# Side-chain changes in a nanobody designed against a VapC family toxin

The target was a type II toxin-antitoxin system VapC family toxin from Acidobacteriota.

Target sequence: MEKIIVDSSVAVKWFVIETDSIKAKQVLLEYKQGLWEFLAPDLIYAEYGNIIWKKQVFQGFDANDANSAIKDFQNIQFTMTPARSVFKEAFQIAVKYKRTFYDSLYLALSVRENCRFVTAGERFYNSVRADFPNIILLSNWQ

Starting nanobody (VHH) sequence: QVQLVETGGGLVQPGGSLRLSCTASGFTFSSYMMTWYRQAPGKQRELVAVISRSSSSTNYTDSVRGRFTISRDNTKNMVYLQMNSLKPEDTAVYYCNVDDGFSWGQGTQVTVSS

Co-folded model of the target and the binder:
């Protein structure tokens, strides 16, 4: 079982059908088959919940589908890392590449764990990919 | 017990069309997203299409986008795959699945050949 990091941009596509959901579900299928241990900073729950809340409240997402997306995500077993444990590394990344601290927490964790990080965040990916070969854009997932 | 029965496969010429059907039983059909997979000879099973519980959203693998359409009828416990503009590379056994299930039916063979 190999370690992999996914962020909220990928996890949302597991349970909300949108662009690249097929690729996101391939990652989830591999997890269910026992290929991956999912790692994430504990922030991922707050991010995921906020995304689903915005979709329901502002974007017309069906309330029953939103409730299911929340329940389904809660069933995924993440190995959670407190944000404070990668806090300084994340800050250095955020400052250097001029990206959010939140996105940088995931990348900092991937460096610490020396594992792949899958994101749907194209702007973040393009900003850091030259220096961080372990970041993978979801649309390129095989 | 979950049961999935795929039908509608066959031999078709390139550019042709087929409509696959899947009859589902043994579970609360409307509570699950439904998927179609396919498996070509010597290849891994691949996810082709997914549809939400209420049919409000769909997604497709890149190679079939614009040619295939997934749909469902929750009153009949059925999911469908309309396949248009078929190509030889679409030749495979096609399976439906409950998106969280471990049960597979026999599948239905689609062969696209001149």
């Amino acid at each position: 079982m190999e370690k992999i990091i996914v962020d909220s941009s990928v996890a949302v596509k597991w349970f909300v059908i949108e662009t690249d959901s097929i690729k996101a579900k391939q990652v989830l299928l591999e997890y269910k088959q026992g290929l991956w241990e999912f790692l994430a900073p504990d922030l991922i729950y707050a991010e995921y919940g906020n995304i689903i809340w915005k979709k329901q409240v502002f974007q017309g997402f069906d309330a029953n589908d939103a409730n299911s997306a929340i329940k389904d995500f809660q069933n995924i077993q993440f190995t959670m890392t407190p944000a404070r444990s990668v806090f300084k590394e994340a800050f250095q990344i955020a400052v250097k590449y001029k990206r959010t601290f939140y996105d940088s927490l995931y990348l900092a964790l991937s460096v610490r764990e020396n594992c792949r990080f899958v994101t749907a965040g194209e702007r973040f990916y393009n900003s850091v990919r030259a220096d961080f070969p372990n970041i993978i854009l979801l649309s390129n997932w095989q | 017990q979950v049961q999935l029965v795929e039908t509608g496969g066959g031999l078709v010429q390139p550019g042709g069309s087929l409509r696959l059907s899947c009859t589902a039983s043994g579970f609360t059909f409307s509570s699950y997203m439904m998927t179609w997979y396919r498996q070509a000879p010597g290849k891994q099973r691949e996810l082709v299409a997914v549809i939400s519980r209420s049919s409000s959203s769909t997604n497709y693998t890149d190679s079939v986008r614009g040619r295939f359409t997934i749909s469902r009828d929750n009153t009949k416990n059925m999911v469908y795959l309309q396949m248009n503009s078929l190509k030889p590379e679409d030749t495979a056994v096609y399976y439906c699945n409950v998106d969280d299930g471990f049960s597979w039916g026999q599948g239905t063979q689609v062969t696209v050949s001149s």

Residues were numbered sequentially along each chain, without an antibody numbering scheme. The site on the target comprised a loop from Ile17 to Asp20, the helix that followed from Ser21, and an acidic helical patch around Asp65 and Asp72. All structures and binding outcomes were computed estimates, and none was measured.

In the starting binder, Met33 of CDR1 and Val50 and Ser57 of CDR2 gathered around target Ile17, while framework residues Tyr37 and Leu47 lay along the adjoining helix. Binder Asn59 met the start of that helix, and binder Arg53 and Asp99 formed salt bridges with target Asp72 and Lys25, respectively. Each mutant was made from, and compared with, the best design so far, called the incumbent.

## Mutant 1: p.Asn59Asp

Binder Asn59, in CDR2, rested against target Ser21 and Ile22 and hydrogen-bonded to their backbone. The change to aspartate gave what was predicted to be a better binder, which became the incumbent.

Asp59 kept the same contacts. Backbone NH groups are exposed at the start of a helix, and a negative carboxylate probably suited them better than a neutral amide.

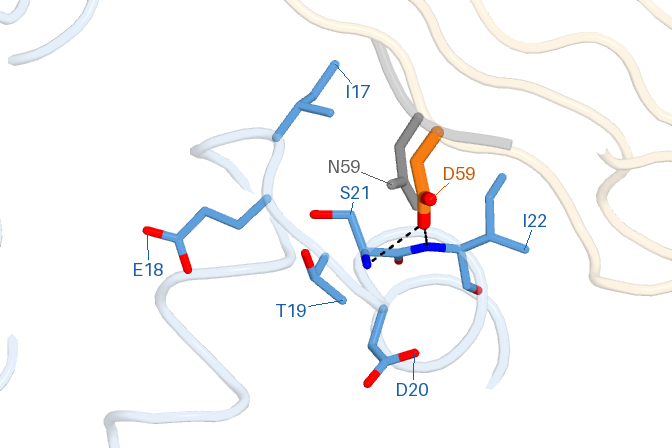
The p.Asn59Asp change, with the old side chain in gray, the new one in orange and target Ile17 through Ile22 in blue. Each close-up shows one of several predicted models, with close polar atoms joined by dashes; the text counts only contacts that most of the models share.

## Mutant 2: p.Thr35Tyr

Binder Thr35, in CDR1, had no consistent contact with the target. Carrying p.Thr35Tyr, the binder was essentially unchanged in predicted binding, and the incumbent stayed.

The tyrosine reached target Ile22 and Lys25, and binder Asp59 gained contact with target Asp20, but binder Val50 lost target Lys25. These gains and the loss may have cancelled.

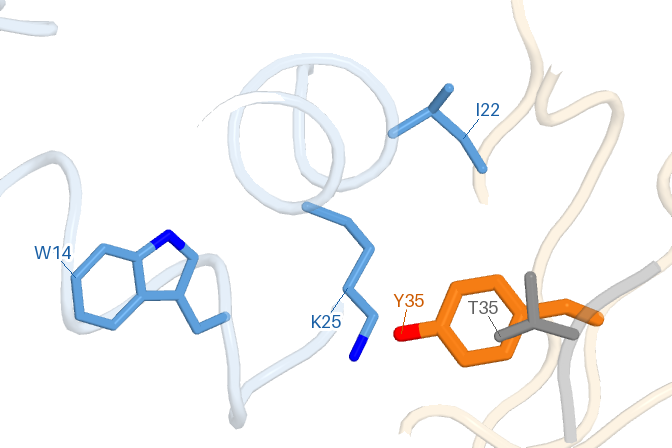
The p.Thr35Tyr change beside target Trp14, Ile22 and Lys25.

## Mutant 3: p.Ser52Leu

Binder Ser52, in CDR2, only grazed target Ile17. With p.Ser52Leu, computed binding came out far weaker than for the incumbent, and the change was dropped.

The mutant could not be placed reliably on the target, so its contacts were unknown. One possibility was that leucine needed more room than this position offered.

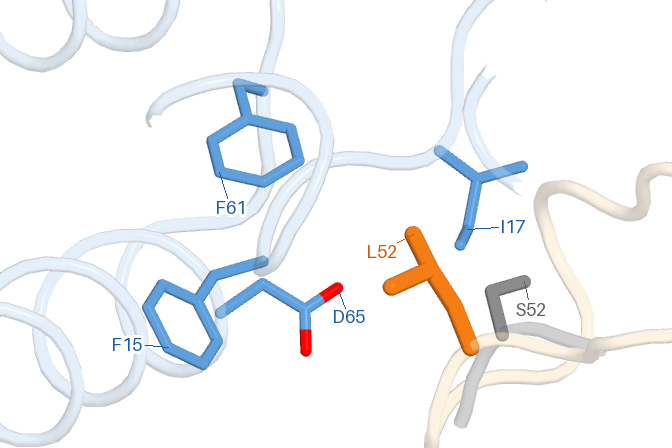
The p.Ser52Leu change with target Phe15, Ile17, Phe61 and Asp65.

## Mutant 4: p.Ser57Val

Binder Ser57, also in CDR2, lay against target Ile17. In the valine mutant, predicted target binding was greatly diminished, and serine was retained.

Val57 still touched Ile17, while binder Asp59 lost its packing against target Ser21. A branched side chain may have shifted CDR2, although the contacts hardly explained so large a decline.

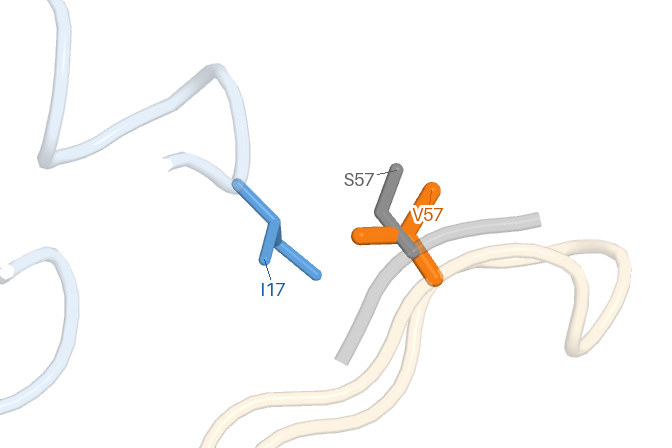
The p.Ser57Val change next to target Ile17.

## Mutant 5: p.Asp99Glu

Binder Asp99, in CDR3, made a salt bridge with target Lys25 and a backbone hydrogen bond to target Lys32. Lengthening it to glutamate was predicted to be a roughly neutral change, and it was not kept.

Glu99 retained the salt bridge and packed against Lys25, but the bond to Lys32 disappeared. Charge seemed to matter more here than exact length.

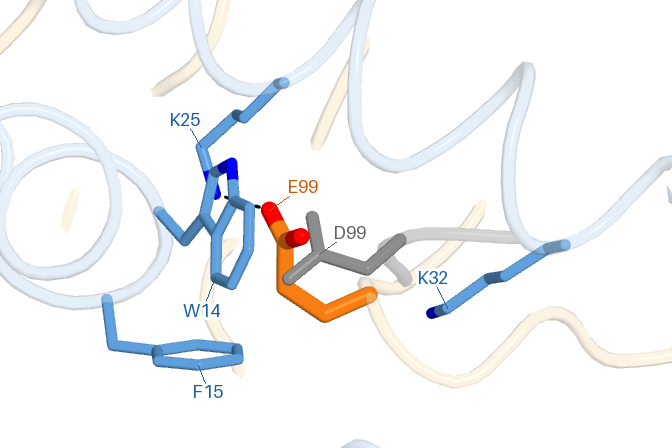
The p.Asp99Glu change with target Trp14, Phe15, Lys25 and Lys32.

## Mutant 6: p.Asp59Pro

Binder Asp59 was hydrogen-bonded to the backbone of target Ser21 and Ile22. Carrying proline instead, the binder was impaired in predicted binding relative to the incumbent, so aspartate stayed.

Pro59 touched target Ile17 and Ile22, but its side chain could not form hydrogen bonds, a likely cause of the decline. Binder Leu47 lost target Ile22, and binder Val50 lost target Ile17. Binder Arg45 gained a backbone hydrogen bond to target Gln26, while binder Asp100 came close to the like charge of target Asp72.

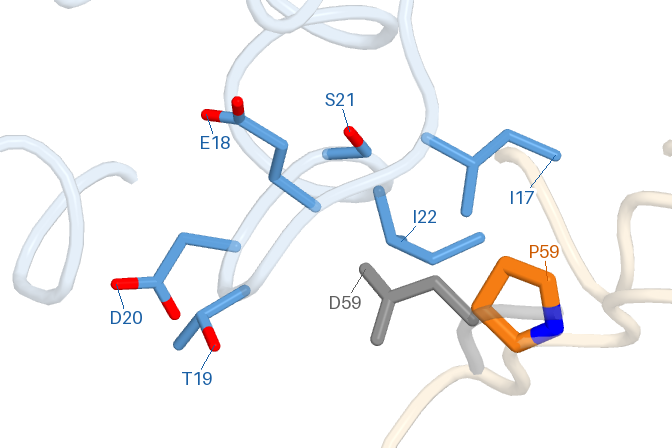
The p.Asp59Pro change beside target Ile17 through Ile22.

## Mutant 7: p.Arg53Asn

In the incumbent, Arg53 of CDR2 formed salt bridges with target Asp65 and Asp72. With p.Arg53Asn, modelled binding came out much weaker, and the change was discarded.

Asn53 hydrogen-bonded to Asp65, but a short, neutral side chain apparently could not replace arginine's reach and charge at this acidic patch.

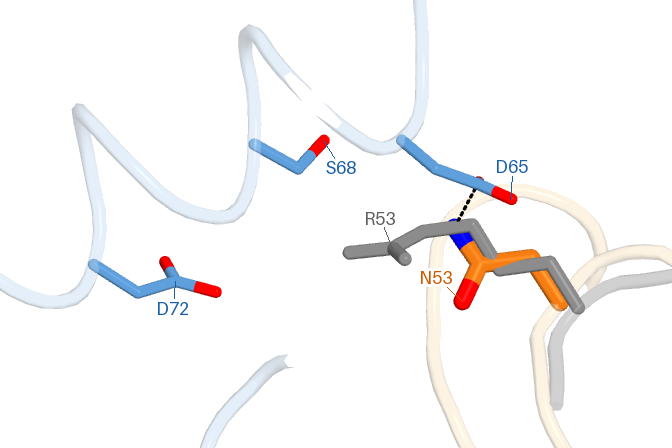
The p.Arg53Asn change with target Asp65, Ser68 and Asp72.

## Mutant 8: p.Thr35Tyr and p.Ser55Gly

Neither binder Thr35 in CDR1 nor Ser55 in CDR2 touched the target consistently. In the mutant with tyrosine and glycine at these respective positions, predicted binding was enhanced, and both changes passed into the incumbent.

Tyr35 lay against target Lys25, which binder Val50 no longer touched. Binder Ser52 settled against target Ile17, and binder Asp59 against target Asp20, while Gly55 made no lasting contact. Since p.Thr35Tyr alone had been neutral, glycine probably helped, perhaps by easing the CDR2 turn. Whether it needed the tyrosine was not tested.

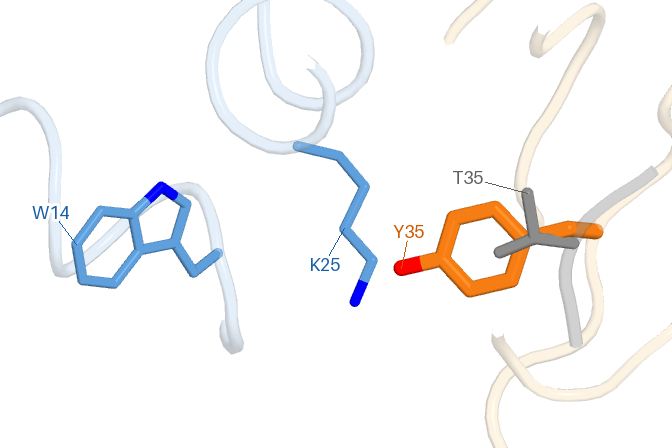
The p.Thr35Tyr change with target Trp14 and Lys25.

## Mutant 9: p.Asp59Tyr

Binder Asp59 now packed against target Asp20, Ser21 and Ile22 and hydrogen-bonded to their backbone. The change to tyrosine was predicted to give a far worse binder and was rejected.

No dependable model of the complex emerged. A bulky, uncharged ring probably could not fit where the small carboxylate had met the backbone.

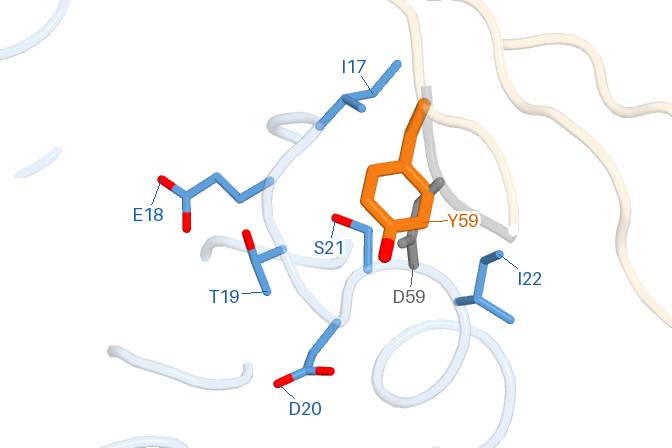
The p.Asp59Tyr change with target Ile17 through Ile22.

## Mutant 10: p.Thr58Val

Binder Thr58, in CDR2, only brushed target Ile17. Carrying p.Thr58Val, the binder was about level with the incumbent in expected binding, and threonine stayed.

The similarly shaped valine made the same marginal contact, suggesting that the threonine hydroxyl contributed little.

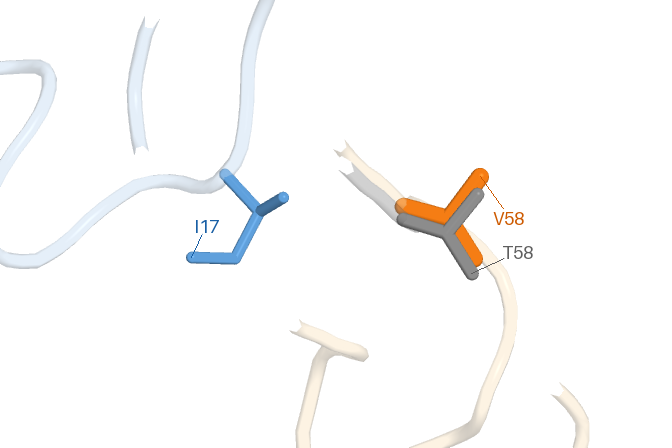
The p.Thr58Val change near target Ile17.

## Mutant 11: p.Asp59Pro

Proline again replaced binder Asp59, this time alongside Tyr35 and Gly55, where the aspartate bonded to the backbone of target Asp20 through Ile22. Computed binding came out far weaker than for the incumbent, which was retained.

This time the binder had no reliable placement. The larger penalty might have reflected a greater dependence on the aspartate's hydrogen bonds in this background.

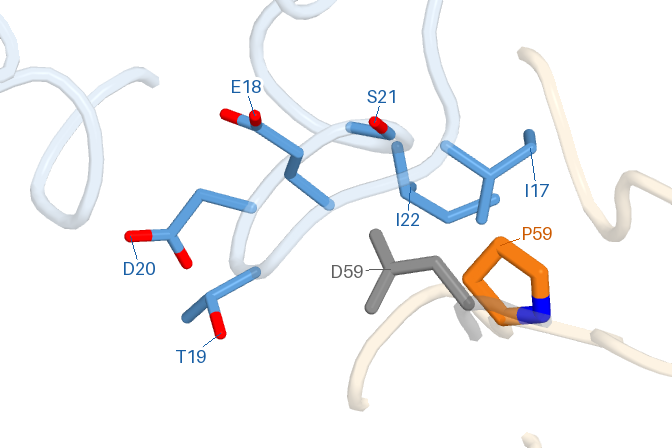
The p.Asp59Pro change with the target segment from Ile17 to Ile22.

## Mutant 12: p.Arg53Leu

Binder Arg53 still paired with target Asp65 and Asp72. In the leucine mutant, predicted target binding was sharply diminished, and arginine was kept.

Leu53 merely skimmed target Asp65 and Ser68, and binder Ser52 lost its packing on target Ile17. Polar and hydrophobic neutral replacements had now both fared badly, pointing to a need for a long, positive side chain.

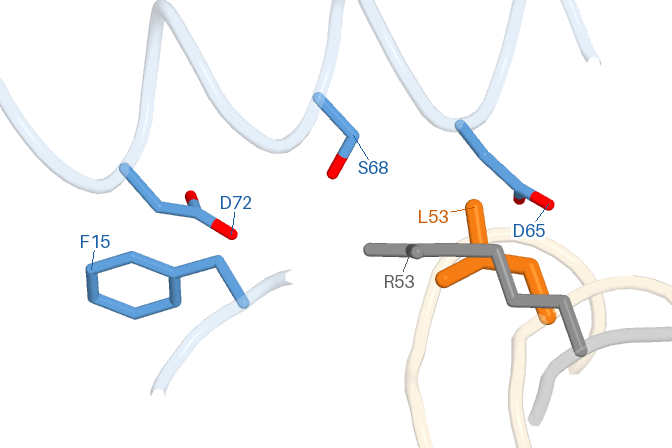
The p.Arg53Leu change with target Phe15, Asp65, Ser68 and Asp72.

## Mutant 13: p.Thr58Met and p.Asp59Tyr

Methionine replaced binder Thr58, at the edge of target Ile17, and tyrosine replaced binder Asp59, which held the backbone of target Asp20 through Ile22. The pair was predicted to make a much poorer binder and was dropped.

The complex could not be modelled with confidence. Tyr59 alone had done the same and was probably sufficient cause, leaving the effect of Met58 unknown.

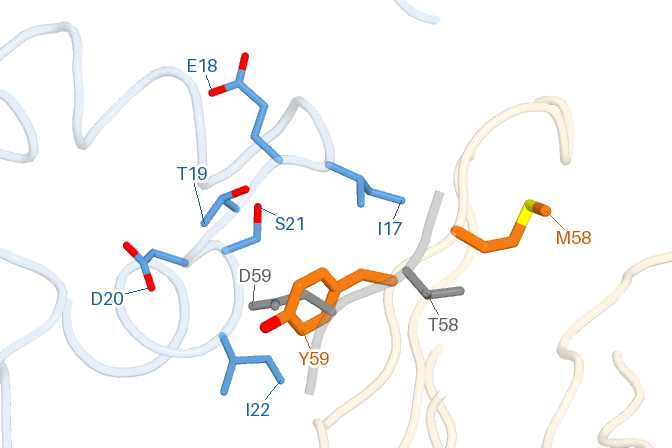
The p.Asp59Tyr and p.Thr58Met changes with target Ile17 through Ile22.

## Mutant 14: p.Tyr35Phe and p.Arg53Leu

Binder Tyr35 rested on target Lys25, and binder Arg53 bridged to target Asp65 and Asp72. Carrying p.Tyr35Phe and p.Arg53Leu, the binder was severely impaired in predicted binding, and neither change was kept.

Phe35 still met Lys25, but Leu53 scarcely reached target Asp65 and Ser68. Binder Ser52 and Asp59 lost their packing on target Ile17 and Asp20, respectively. As in mutant 12, removing arginine could account for the decline, so the value of the tyrosine hydroxyl remained open.

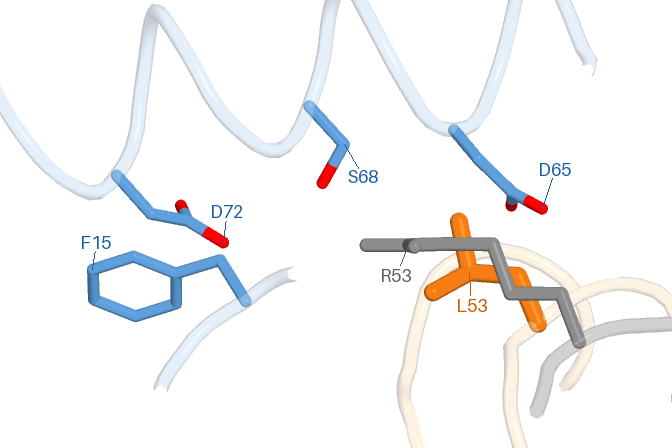
The p.Arg53Leu change beside target Phe15, Asp65, Ser68 and Asp72.

## Mutant 15: p.Met33Ile

In the incumbent, Met33 of CDR1 packed against target Phe15 and Ile17. With p.Met33Ile, predicted binding came out stronger, and this mutant became the incumbent.

Ile33 touched the same residues, so the contacts alone did not explain the gain. The stiffer, branched isoleucine may have filled this hydrophobic spot while giving up less freedom than methionine.

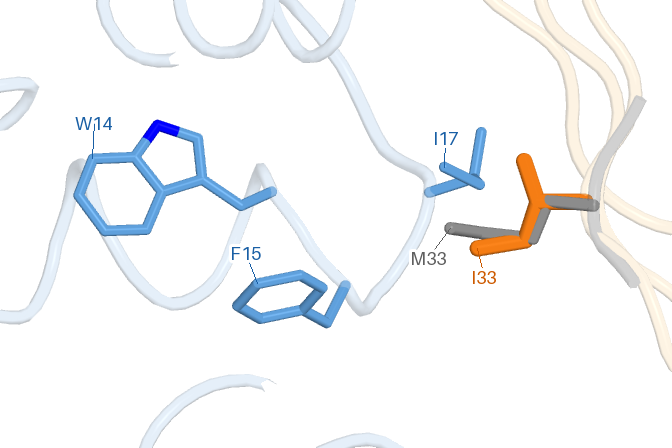
The p.Met33Ile change with target Trp14, Phe15 and Ile17.

## Mutant 16: p.Ile33Val

Binder Ile33, lying on target Phe15 and Ile17, was shortened by one carbon to valine. Modelled target binding was diminished, and isoleucine stayed.

Val33 kept Ile17 but no longer reached Phe15, and binder Leu47 lost target Gln26. Binder Tyr35 gained target Ile22, and binder Asp100 formed a salt bridge with target Lys32, but these apparently did not repay the lost packing.

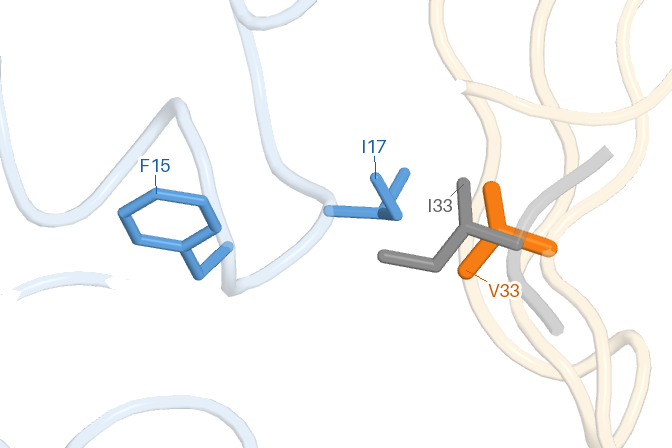
The p.Ile33Val change beside target Phe15 and Ile17.

## Mutant 17: p.Ile51Leu and p.Ser57Arg

In the binder's CDR2, Ile51 lightly touched target Ile17, and Ser57 packed against it. Together, p.Ile51Leu and p.Ser57Arg were predicted to be about neutral, and the incumbent stood.

Leu51 had no persistent contact. Arg57 lay against target Ile17 and Phe61 and hydrogen-bonded to the Ile17 backbone, but a salt bridge between binder Asp62 and target Lys23 was lost. These effects may have balanced, although neither change was isolated. The accommodation of arginine suggested that size alone had not been valine's problem at position 57.

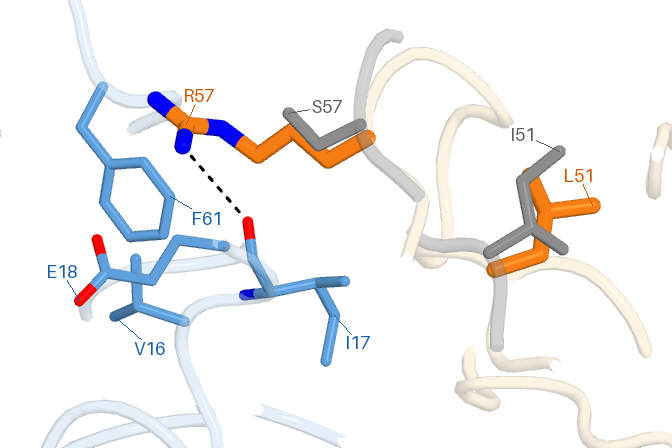
The p.Ser57Arg and p.Ile51Leu changes with target Val16, Ile17, Glu18 and Phe61.

## Mutant 18: p.Ile33Tyr and p.Ser52Phe

Binder Ile33 and Ser52 both touched target Ile17, and Ile33 also met target Phe15. Carrying p.Ile33Tyr and p.Ser52Phe, the binder was greatly impaired in predicted binding, and both changes were discarded.

No trustworthy arrangement on the target was found. The aromatic rings probably crowded the space around Ile17, but the blame could not be assigned to either one.

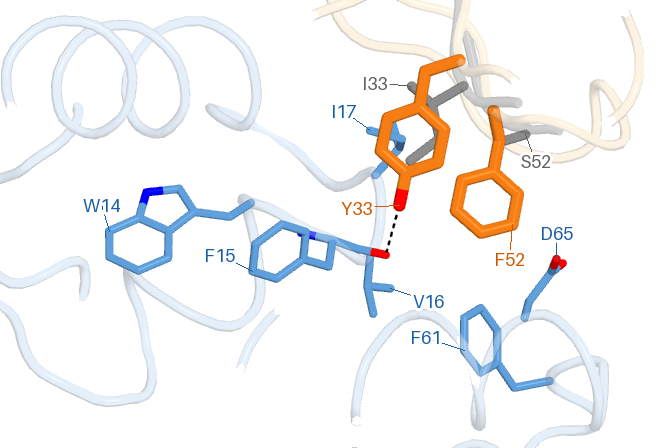
The p.Ile33Tyr and p.Ser52Phe changes with target Trp14 through Ile17, Phe61 and Asp65.

## The final design: p.Met33Ile, p.Thr35Tyr, p.Ser55Gly and p.Asn59Asp

Mutant 15 was the best design overall. Its interface was modelled with confidence, and its predicted binding was far better than that of the starting nanobody.

Final sequence: QVQLVETGGGLVQPGGSLRLSCTASGFTFSSYIMYWYRQAPGKQRELVAVISRSGSSTDYTDSVRGRFTISRDNTKNMVYLQMNSLKPEDTAVYYCNVDDGFSWGQGTQVTVSS

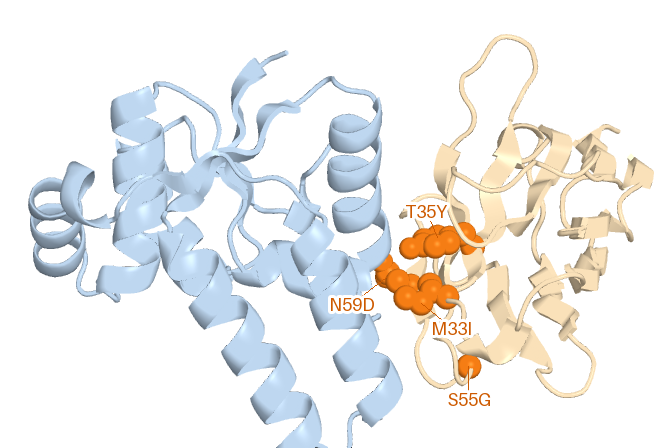
The whole final complex, with the target in pale blue, the binder in pale orange and the side chains that differ from the start as orange spheres.

## What the target wanted from a binder

The predictions favored two charged anchors in CDR2. Aspartate at binder position 59 met the backbone of target Asp20 through Ile22, and arginine at 53 reached the acidic patch, pairing with target Asp65 in the final model and also with Asp72 in earlier ones.

Between these anchors, the predictions favored isoleucine at binder position 33, against target Phe15 and Ile17, with binder Val50, Ser52 and Ser57 surrounding Ile17. Binder Tyr35, on target Lys25, was favored together with Gly55. In the framework, Leu47 covered target Ile22, Lys25, Gln26 and Leu29, and Asp62 paired with target Lys23, while Asp100 of CDR3 touched target Leu29, although these positions were never varied.

Conservative changes at binder positions 58 and 99 made little predicted difference. The predictions argued against proline or tyrosine at 59, neutral replacements at 53, valine at 33 or 57, leucine at 52, and paired aromatic rings at 33 and 52.